# An antibody Fv against a CBS domain-containing protein

The target is a CBS domain-containing protein from Pseudomonadaceae, possibly a single domain of a longer chain. The site addressed by the Fv spans loops, strands and a helical face.

Target sequence: MKSVAEILRAKSHTHLFGVEPTTTVLEAALLMAEKDIGALVVMQGGELVGIVTERDFVRRVAALERSAYATTIEEVMTSNLFVVTPRDSNQYCMQLMTEKNLRHLPVLDNGKLVGLLSIRDLVRDITAEQESLIQHLEQYIRGA

Starting Fv: VH: EVQLVESGGGLVQPGGSLRLSCAASGFTFSDYDMSWVRQAPGKGLEWVSLIDDSGETTYADSVKGRFIISRDNSKNTLYLQMNSLRAEDTAVYYCARAKGSRYMDVWGQGTTVTVSS VL: DIQLTQSPSFLSASVGDRVTITCRASQGIYNLLAWYQQKPGKAPKLLIYGASILQSGVPSRFSGSGSGTEFKLTISSLQPEDFATYYCQQYYSSSGVTFGQGTRLEIK

The predicted pose of the binder on its target:
């Protein structure tokens, strides 16, 4: 069972990008497009205050016919944050995502934001562990 | 089953020393952070110290410089060396296993330390 | 140093009641909060971690909620065995953990 720290290390060269609560949806969407990413952290005064995703833009801006020019990130972000630490397990992260209906978890190390996990990151790790177990069981059966 | 069993408590005079032990079983001891938490008679819980899986230690201000937490992974044992004991150190001392982050998922039943003239 | 203040400090309630205990942090700690139950003469027992995740073996009548600075432990239908003192604990700080002062729950 891998830790968050191990999963973050496997996400080679993934940079964490952020915006401020007063950033417009248009500015944030342009940043997501430029960096080819689907989520941003929202920072105010060095403190993590929210997360915003492409899904939020579809659901809370486009679907409601709101202006991307006039709508700010604080109006559409998730502000009731749930976080994990580098020593937390992938199983705990999956449980937290499931119970709170989350697709992303910020990672804090001693109060400092050090990463952002997606549900895709956790699924990839679990699938690799399951395949390894299957291969070990096959070797045992054949060797018996 | 996961078990933590404390020992080494007793009556000691102010200024004295005492060494607590905690025997761990039922899990891979070296993979976990371990902690001591104490409770004075009729009072709430007070964290004392923690040692992580790499051997790094942290202490509450009230015990810093007097108490030394250590572990022997070959014996699955956590220790607390208590020096320069004071009356306010009188408490039940719990050994606890820290999971993932620093919350305590397994606790021992405690050992009582009484510091009295 | 992160202070945790529990309210109420003492609570008396009947079997079957819905009971809520509040923990307030002196600064934001996200969801990095645990709840413990301690019966007289016994060691504490972990109930909830991550503010809302039930520890294995804990009855489903216990639930946790909140993030940031305000957290709640709820017992949806109080049972006689729930007579205990309840503590919250933060694990956000790198300098160590802190506990709330405790809430003593008595059953009428």
């Amino acid at each position: 069972m891998k830790s968050v720290a191990e999963i973050l290390r496997a996400k080679s060269h993934t940079h964490l990008f952020g915006v401020e609560p007063t950033t417009t949806v248009l500015e944030a969407a342009l940043l997501m497009a430029e960096k080819d990413i689907g989520a941003l952290v929202v920072m105010q005064g060095g403190e993590l205050v929210g997360i915003v995703t492409e899904r939020d833009f579809v659901r809370r801006v486009a679907a409601l016919e709101r202006s991307a020019y006039a709508t700010t990130i604080e109006e559409v972000m998730t502000s009731n944050l749930f976080v994990v630490t580098p020593r937390d397990s992938n199983q705990y992260c999956m449980q937290l995502m499931t119970e709170k209906n989350l697709r992303h978890l910020p990672v804090l190390d001693n109060g400092k934001l050090v990463g952002l996990l997606s549900i895709r990151d956790l699924v990839r790790d679990i699938t690799a562990e399951q395949e390894s177990l299957i291969q070990h069981l096959e070797q045992y059966i054949r060797g018996a | 089953e996961v078990q933590l069993v404390e020992s080494g408590g007793g009556l000691v005079q102010p200024g004295g020393s005492l060494r607590l032990s905690c025997a761990a079983s039922g899990f891979t001891f070296s993979d976990y952070d371990m902690s001591w938490v104490r409770q004075a008679p009729g009072k709430g819980l007070e964290w004392v110290s923690l040692i992580d899986d790499s051997g790094e230690t942290t202490y509450a201000d009230s015990v810093k410089g007097r108490f030394i937490i250590s572990r022997d992974n070959s014996k699955n044992t956590l220790y607390l060396q208590m020096n320069s004991l004071r009356a306010e150190d009188t408490a039940v001392y719990y050994c606890a296993r820290a999971k993932g982050s620093r919350y305590m998922d397994v606790w021992g039943q405690g050992t009582t330390v009484t510091v009295s003239s | 140093d992160i202070q945790l203040t529990q309210s109420p400090s003492f609570l008396s309630a009947s079997v079957g009641d819905r009971v809520t205990i509040t923990c307030r942090a002196s600064q934001g700690i996200y969801n990095l909060l645990a709840w413990y139950q301690q019966k007289p003469g016994k060691a504490p027992k972990l109930l909830i971690y991550g503010a809302s995740i039930l520890q294995s073996g804990v009855p489903s009548r216990f639930s946790g909620s909140g993030s940031g600075t305000e957290f709640k432990l709820t017992i949806s239908s109080l049972q006689p065995e729930d007579f205990a003192t309840y503590y919250c604990q933060q694990y956000y700080s790198s300098s160590g953990v802190t506990f709330g002062q405790g809430t003593r729950l008595e059953i009428k």

Numbering is sequential along each chain rather than by an antibody scheme. The target site comprises loop residues Asn80 to Val83, Thr85, Arg87, Asp88, Asn110 and Gly111, strand residues Leu48 and Leu108, and helical residues Tyr92, Gln95, Leu96, Glu99 and Lys100.

All structures and outcomes here are computed predictions, untested by experiment. Each variant is built on and compared with the reference, the best design up to that point.

## CDR-H2 and target Arg87

Heavy D52Y is predicted to boost binding and becomes the reference. Heavy Asp52 has no steady contact with the target, whereas tyrosine packs against target Arg87. That arginine forms salt bridges with heavy Asp33 and Asp53 in the starting design, so a ring lying against it plausibly adds more than another nearby carboxylate.

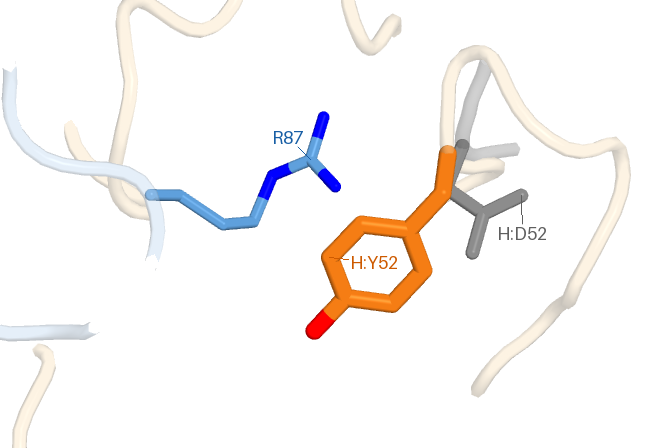
Heavy D52Y beside target Arg87, with the old side chain gray, the new one orange and target residues blue. Only one of the repeated predictions is pictured each time, with dashes for its possible hydrogen bonds; the text counts only contacts that most of the models share.

## The light-chain contact surface

Together, light N31S, Y49D and I53V are predicted to diminish binding greatly, and they are discarded. In the reference, light Asn31 packs on target Phe82 and hydrogen-bonds to the backbone of Val83, while light Tyr49 and Ile53 rest on target Tyr92 and Gln95, respectively. The variant cannot be placed reliably on the target. Every replacement is smaller, which may strip away too much contact, but no single edit can be blamed.

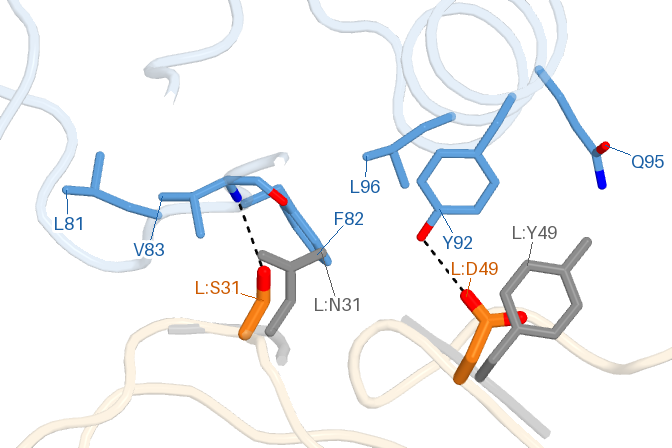
Light N31S and Y49D with target Leu81, Phe82, Val83, Tyr92, Gln95 and Leu96.

Light Y30F is predicted to diminish binding and is set aside. Phenylalanine covers the same hydrophobic patch as tyrosine, formed by target Leu48, Leu81, Val83 and Leu108, but lacks the hydroxyl that hydrogen-bonds to the Leu48 backbone. Losing that bond with nothing in return probably explains the cost in this background.

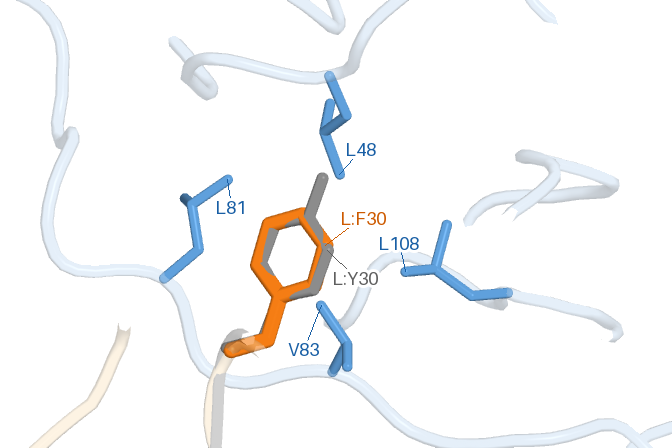
Light Y30F with target Leu48, Leu81, Val83 and Leu108.

With light L32I and S94N, predicted binding is essentially unchanged, and the reference stands. Light Ile32 keeps the leucine's contact with target Val83 but loses Thr85. Light Asn94 packs on target Asn110, as serine does, and adds a backbone hydrogen bond to it. The loss and gain may cancel, or both may be unimportant.

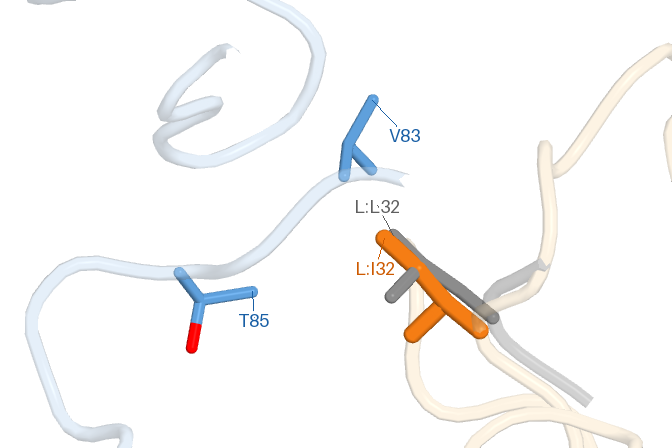
Light L32I with target Val83 and Thr85.

## CDR-H3 and CDR-L1 along the target's loops

Heavy S101Y is predicted to diminish binding sharply and is dropped. Heavy Ser101 hydrogen-bonds to target Thr85, whereas the tyrosine variant has no dependable binding orientation. A likely reading is that the large ring does not fit this close to the target loop.

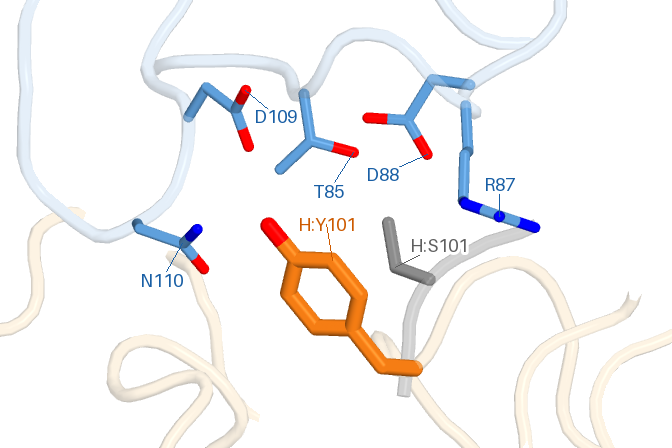
Heavy S101Y with target Thr85, Arg87, Asp88, Asp109 and Asn110.

Light Y30L is predicted to diminish binding greatly, so tyrosine stays. In place of the ring's packing and its hydrogen bond to target Leu48, the model offers no credible complex. Since phenylalanine preserves the packing, hydrophobicity alone seems insufficient: the patch appears to need the reach and flat face of an aromatic ring.

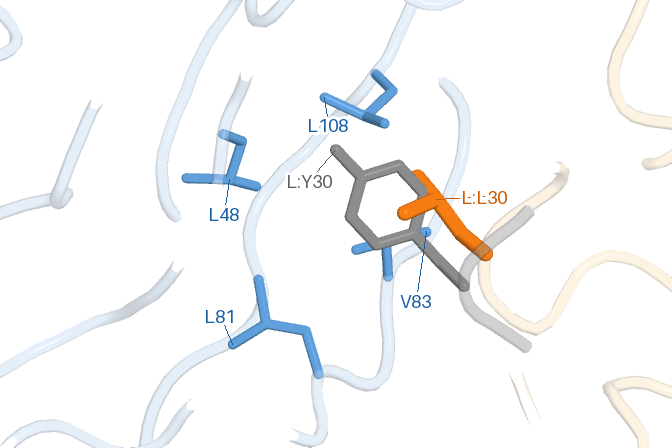
Light Y30L with target Leu48, Leu81, Val83 and Leu108.

Heavy S101P leaves predicted binding about level and is not adopted. Proline gives up the serine's hydrogen bond to target Thr85 and only grazes Thr85 and Asp88. The bond therefore looks dispensable, and the contrast with tyrosine suggests that compactness matters more here.

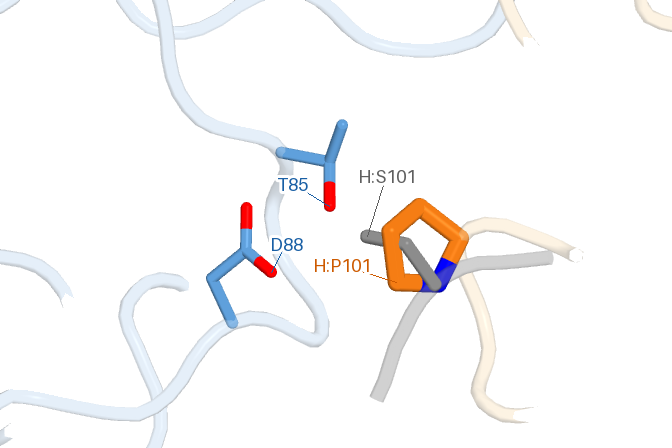
Heavy S101P with target Thr85 and Asp88.

Light N31Q is predicted to diminish binding severely and is rejected. Glutamine retains the amide, yet the complex becomes too uncertain to assign contacts. Asparagine's length seems matched to packing on target Phe82 while bonding to the Val83 backbone, and an extra methylene may spoil that geometry.

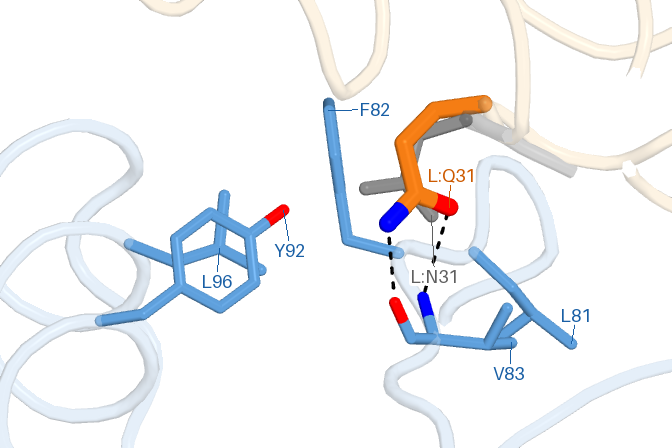
Light N31Q with target Leu81, Phe82, Val83, Tyr92 and Leu96.

## The helical face and the surrounding loops

The combination of heavy K99E, light I53F and light V97A is predicted to boost binding, and all three edits enter the reference. Light Ile53 touches only target Gln95 in the preceding reference, whereas phenylalanine spreads across target Tyr92, Gln95, Leu96 and Glu99. Neither heavy residue 99 nor light residue 97 makes steady target contact before or after. Elsewhere, light Tyr92 gains a backbone-to-backbone hydrogen bond with target Gly111, and light Ser94 a backbone hydrogen bond to target Asn110. Broader coverage of the helix is a plausible cause, although indirect effects of the other edits cannot be excluded.

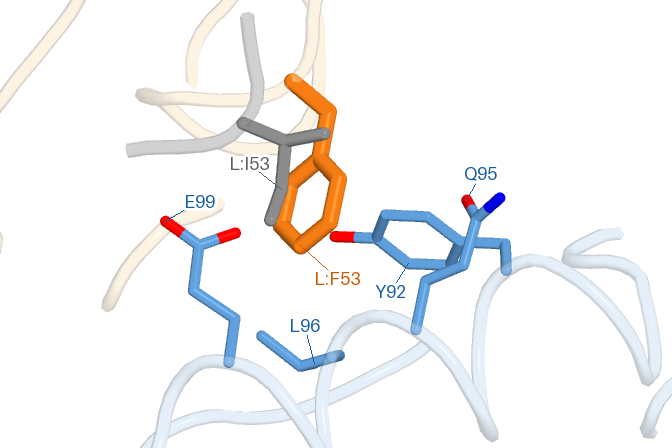
Light I53F with target Tyr92, Gln95, Leu96 and Glu99.

Heavy D53T with light Y30F and L32P is predicted to diminish binding greatly, and the reference is retained. Heavy Thr53 loses the aspartate's salt bridge with target Arg87, light Phe30 loses the hydrogen bond to target Leu48, and light Pro32 keeps target Val83 but not Thr85. The heavy Asp33 salt bridge and the backbone bond from light Tyr92 to target Gly111 also disappear. New contacts, from heavy Glu56 to target Arg87 and from light Tyr49 to target Gln95, evidently do not compensate. Disruption around Arg87 may matter, but the edits cannot be separated.

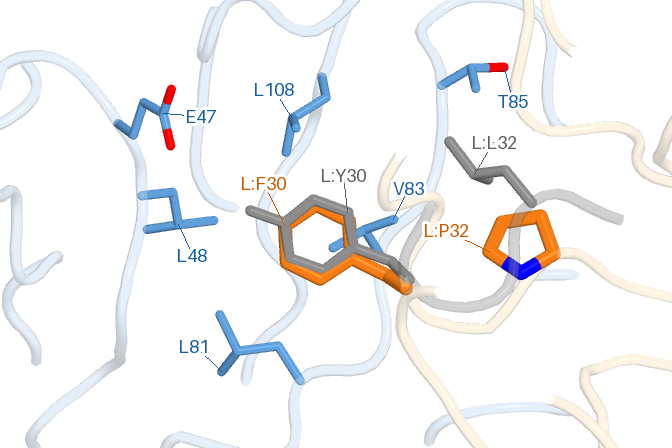
Light Y30F and L32P with target Glu47, Leu48, Leu81, Val83, Thr85 and Leu108.

Heavy R102D, light N31M and light F53K are together predicted to diminish binding sharply, and none is kept. In the reference, heavy Arg102 packs on target Asp88 and forms a salt bridge with it, light Asn31 engages target Phe82 and Val83, and light Phe53 covers the helix. The variant has no trustworthy docked structure. Charge repulsion at Asp88, removal of the amide and loss of the ring could each contribute.

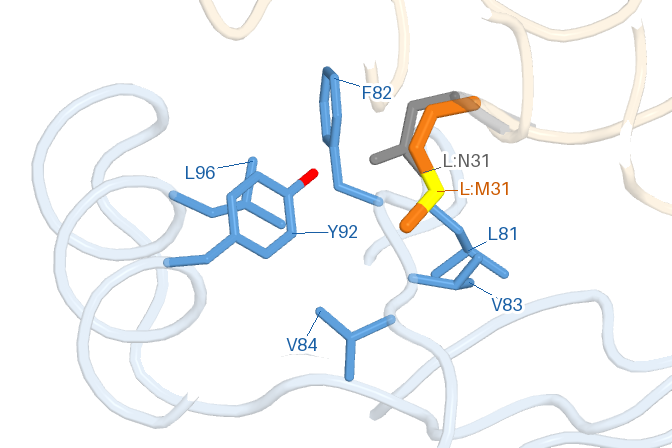
Light N31M, with the variant superimposed on the reference pose, near target Leu81, Phe82, Val83, Val84, Tyr92 and Leu96.

## CDR-H3 and target Asp88

Heavy Y103R is predicted to boost binding and is carried forward. Tyrosine makes no steady contact here, while arginine forms a salt bridge with target Asp88. Its long, positively charged side chain seems well suited to reaching that carboxylate.

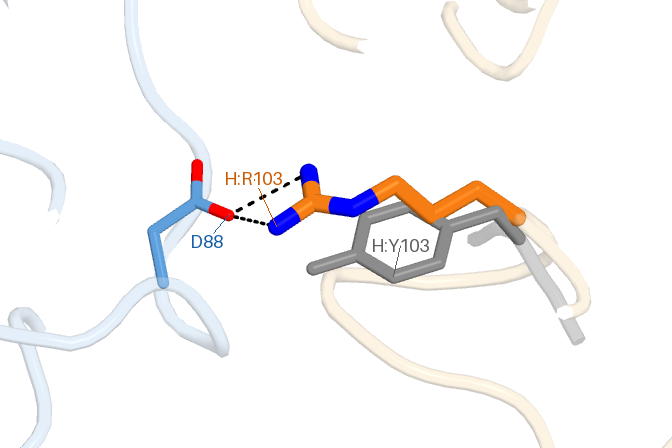
Heavy Y103R with target Asp88.

## Light-chain CDRs at the hydrophobic patch and helix

Paired, light Y30F and S94T are predicted to boost binding, giving a new reference. Light Phe30 again keeps the hydrophobic packing and loses the bond to target Leu48. Light Thr94 retains serine's backbone hydrogen bond to target Asn110 and adds a further hydrogen bond to that residue. Because Y30F alone is unfavorable in an earlier reference, threonine may supply the gain, but it is not tested alone and the background has changed. Either way, the tyrosine hydroxyl is not indispensable.

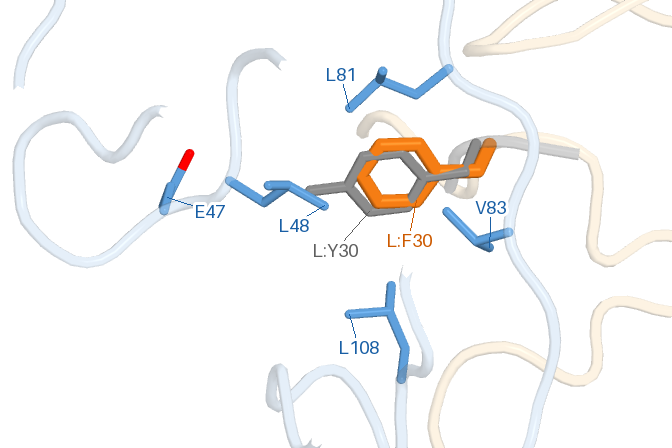
Light Y30F with target Glu47, Leu48, Leu81, Val83 and Leu108.

Light F53W is predicted to diminish binding, and phenylalanine remains. Tryptophan keeps contact with target Tyr92 and Gln95 but loses Leu96 and Glu99. The larger ring system apparently cannot settle along the helix in the same way.

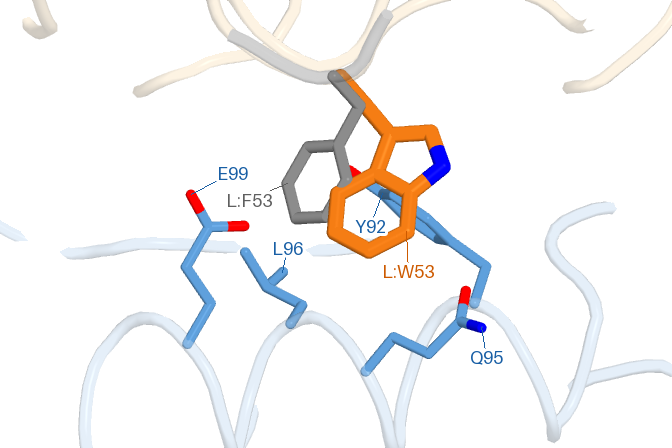
Light F53W with target Tyr92, Gln95, Leu96 and Glu99.

Light L32M is predicted to diminish binding and is not kept. Methionine packs on target Val83 and Thr85 just as leucine does, so the contacts do not explain the difference.

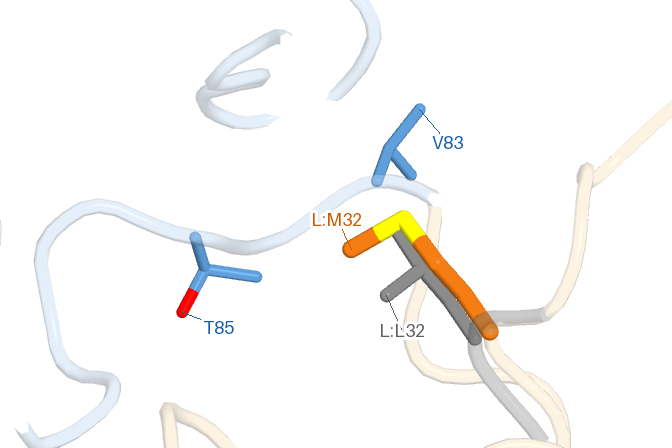
Light L32M with target Val83 and Thr85.

## The resulting complex

The best design carries heavy D52Y, K99E and Y103R with light Y30F, I53F, S94T and V97A. It is predicted to bind far better than the starting Fv, and its interface is modelled with confidence.

Final Fv: VH: EVQLVESGGGLVQPGGSLRLSCAASGFTFSDYDMSWVRQAPGKGLEWVSLIYDSGETTYADSVKGRFIISRDNSKNTLYLQMNSLRAEDTAVYYCARAEGSRRMDVWGQGTTVTVSS VL: DIQLTQSPSFLSASVGDRVTITCRASQGIFNLLAWYQQKPGKAPKLLIYGASFLQSGVPSRFSGSGSGTEFKLTISSLQPEDFATYYCQQYYSTSGATFGQGTRLEIK

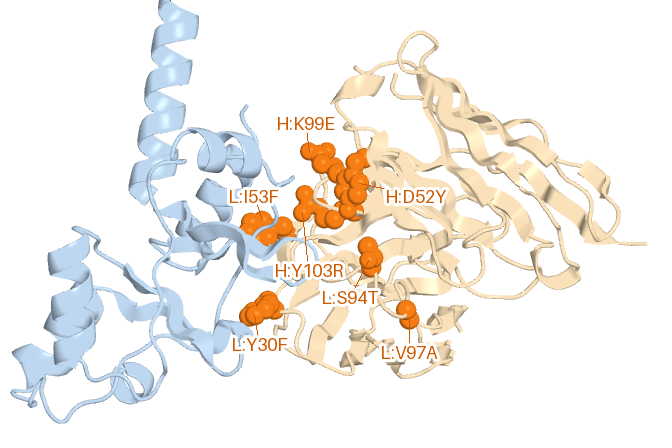
The whole final complex, with the target pale blue, the binder pale orange and side chains that differ from the start as orange spheres.

## What the predictions favor

On the heavy chain, the predictions favor complementing the target's charges. Heavy Asp33 and Asp53 pair with target Arg87, heavy Tyr52 packs against it, and heavy Arg103 pairs with target Asp88. Heavy position 101, beside target Thr85, accepts a compact serine or proline.

On the light chain, they favor an aromatic ring at position 30 over target Leu48, Leu81, Val83 and Leu108, asparagine at 31 against target Phe82 and Val83, and leucine at 32. Light Tyr49 and Phe53 cover the helix. Light Tyr92, Ser93 and Thr94 hydrogen-bond to the target's Asn110–Gly111 loop, and light Ser67 to target Asn80. Support for light Phe53 and Thr94 comes partly or wholly from combined edits.

The predictions argue against tyrosine at heavy 101 and, on the light chain, leucine at 30, glutamine at 31, methionine at 32 and tryptophan at 53. Removing the acid at heavy 53 or introducing one at heavy 102 also appears risky, although each is seen only alongside other edits.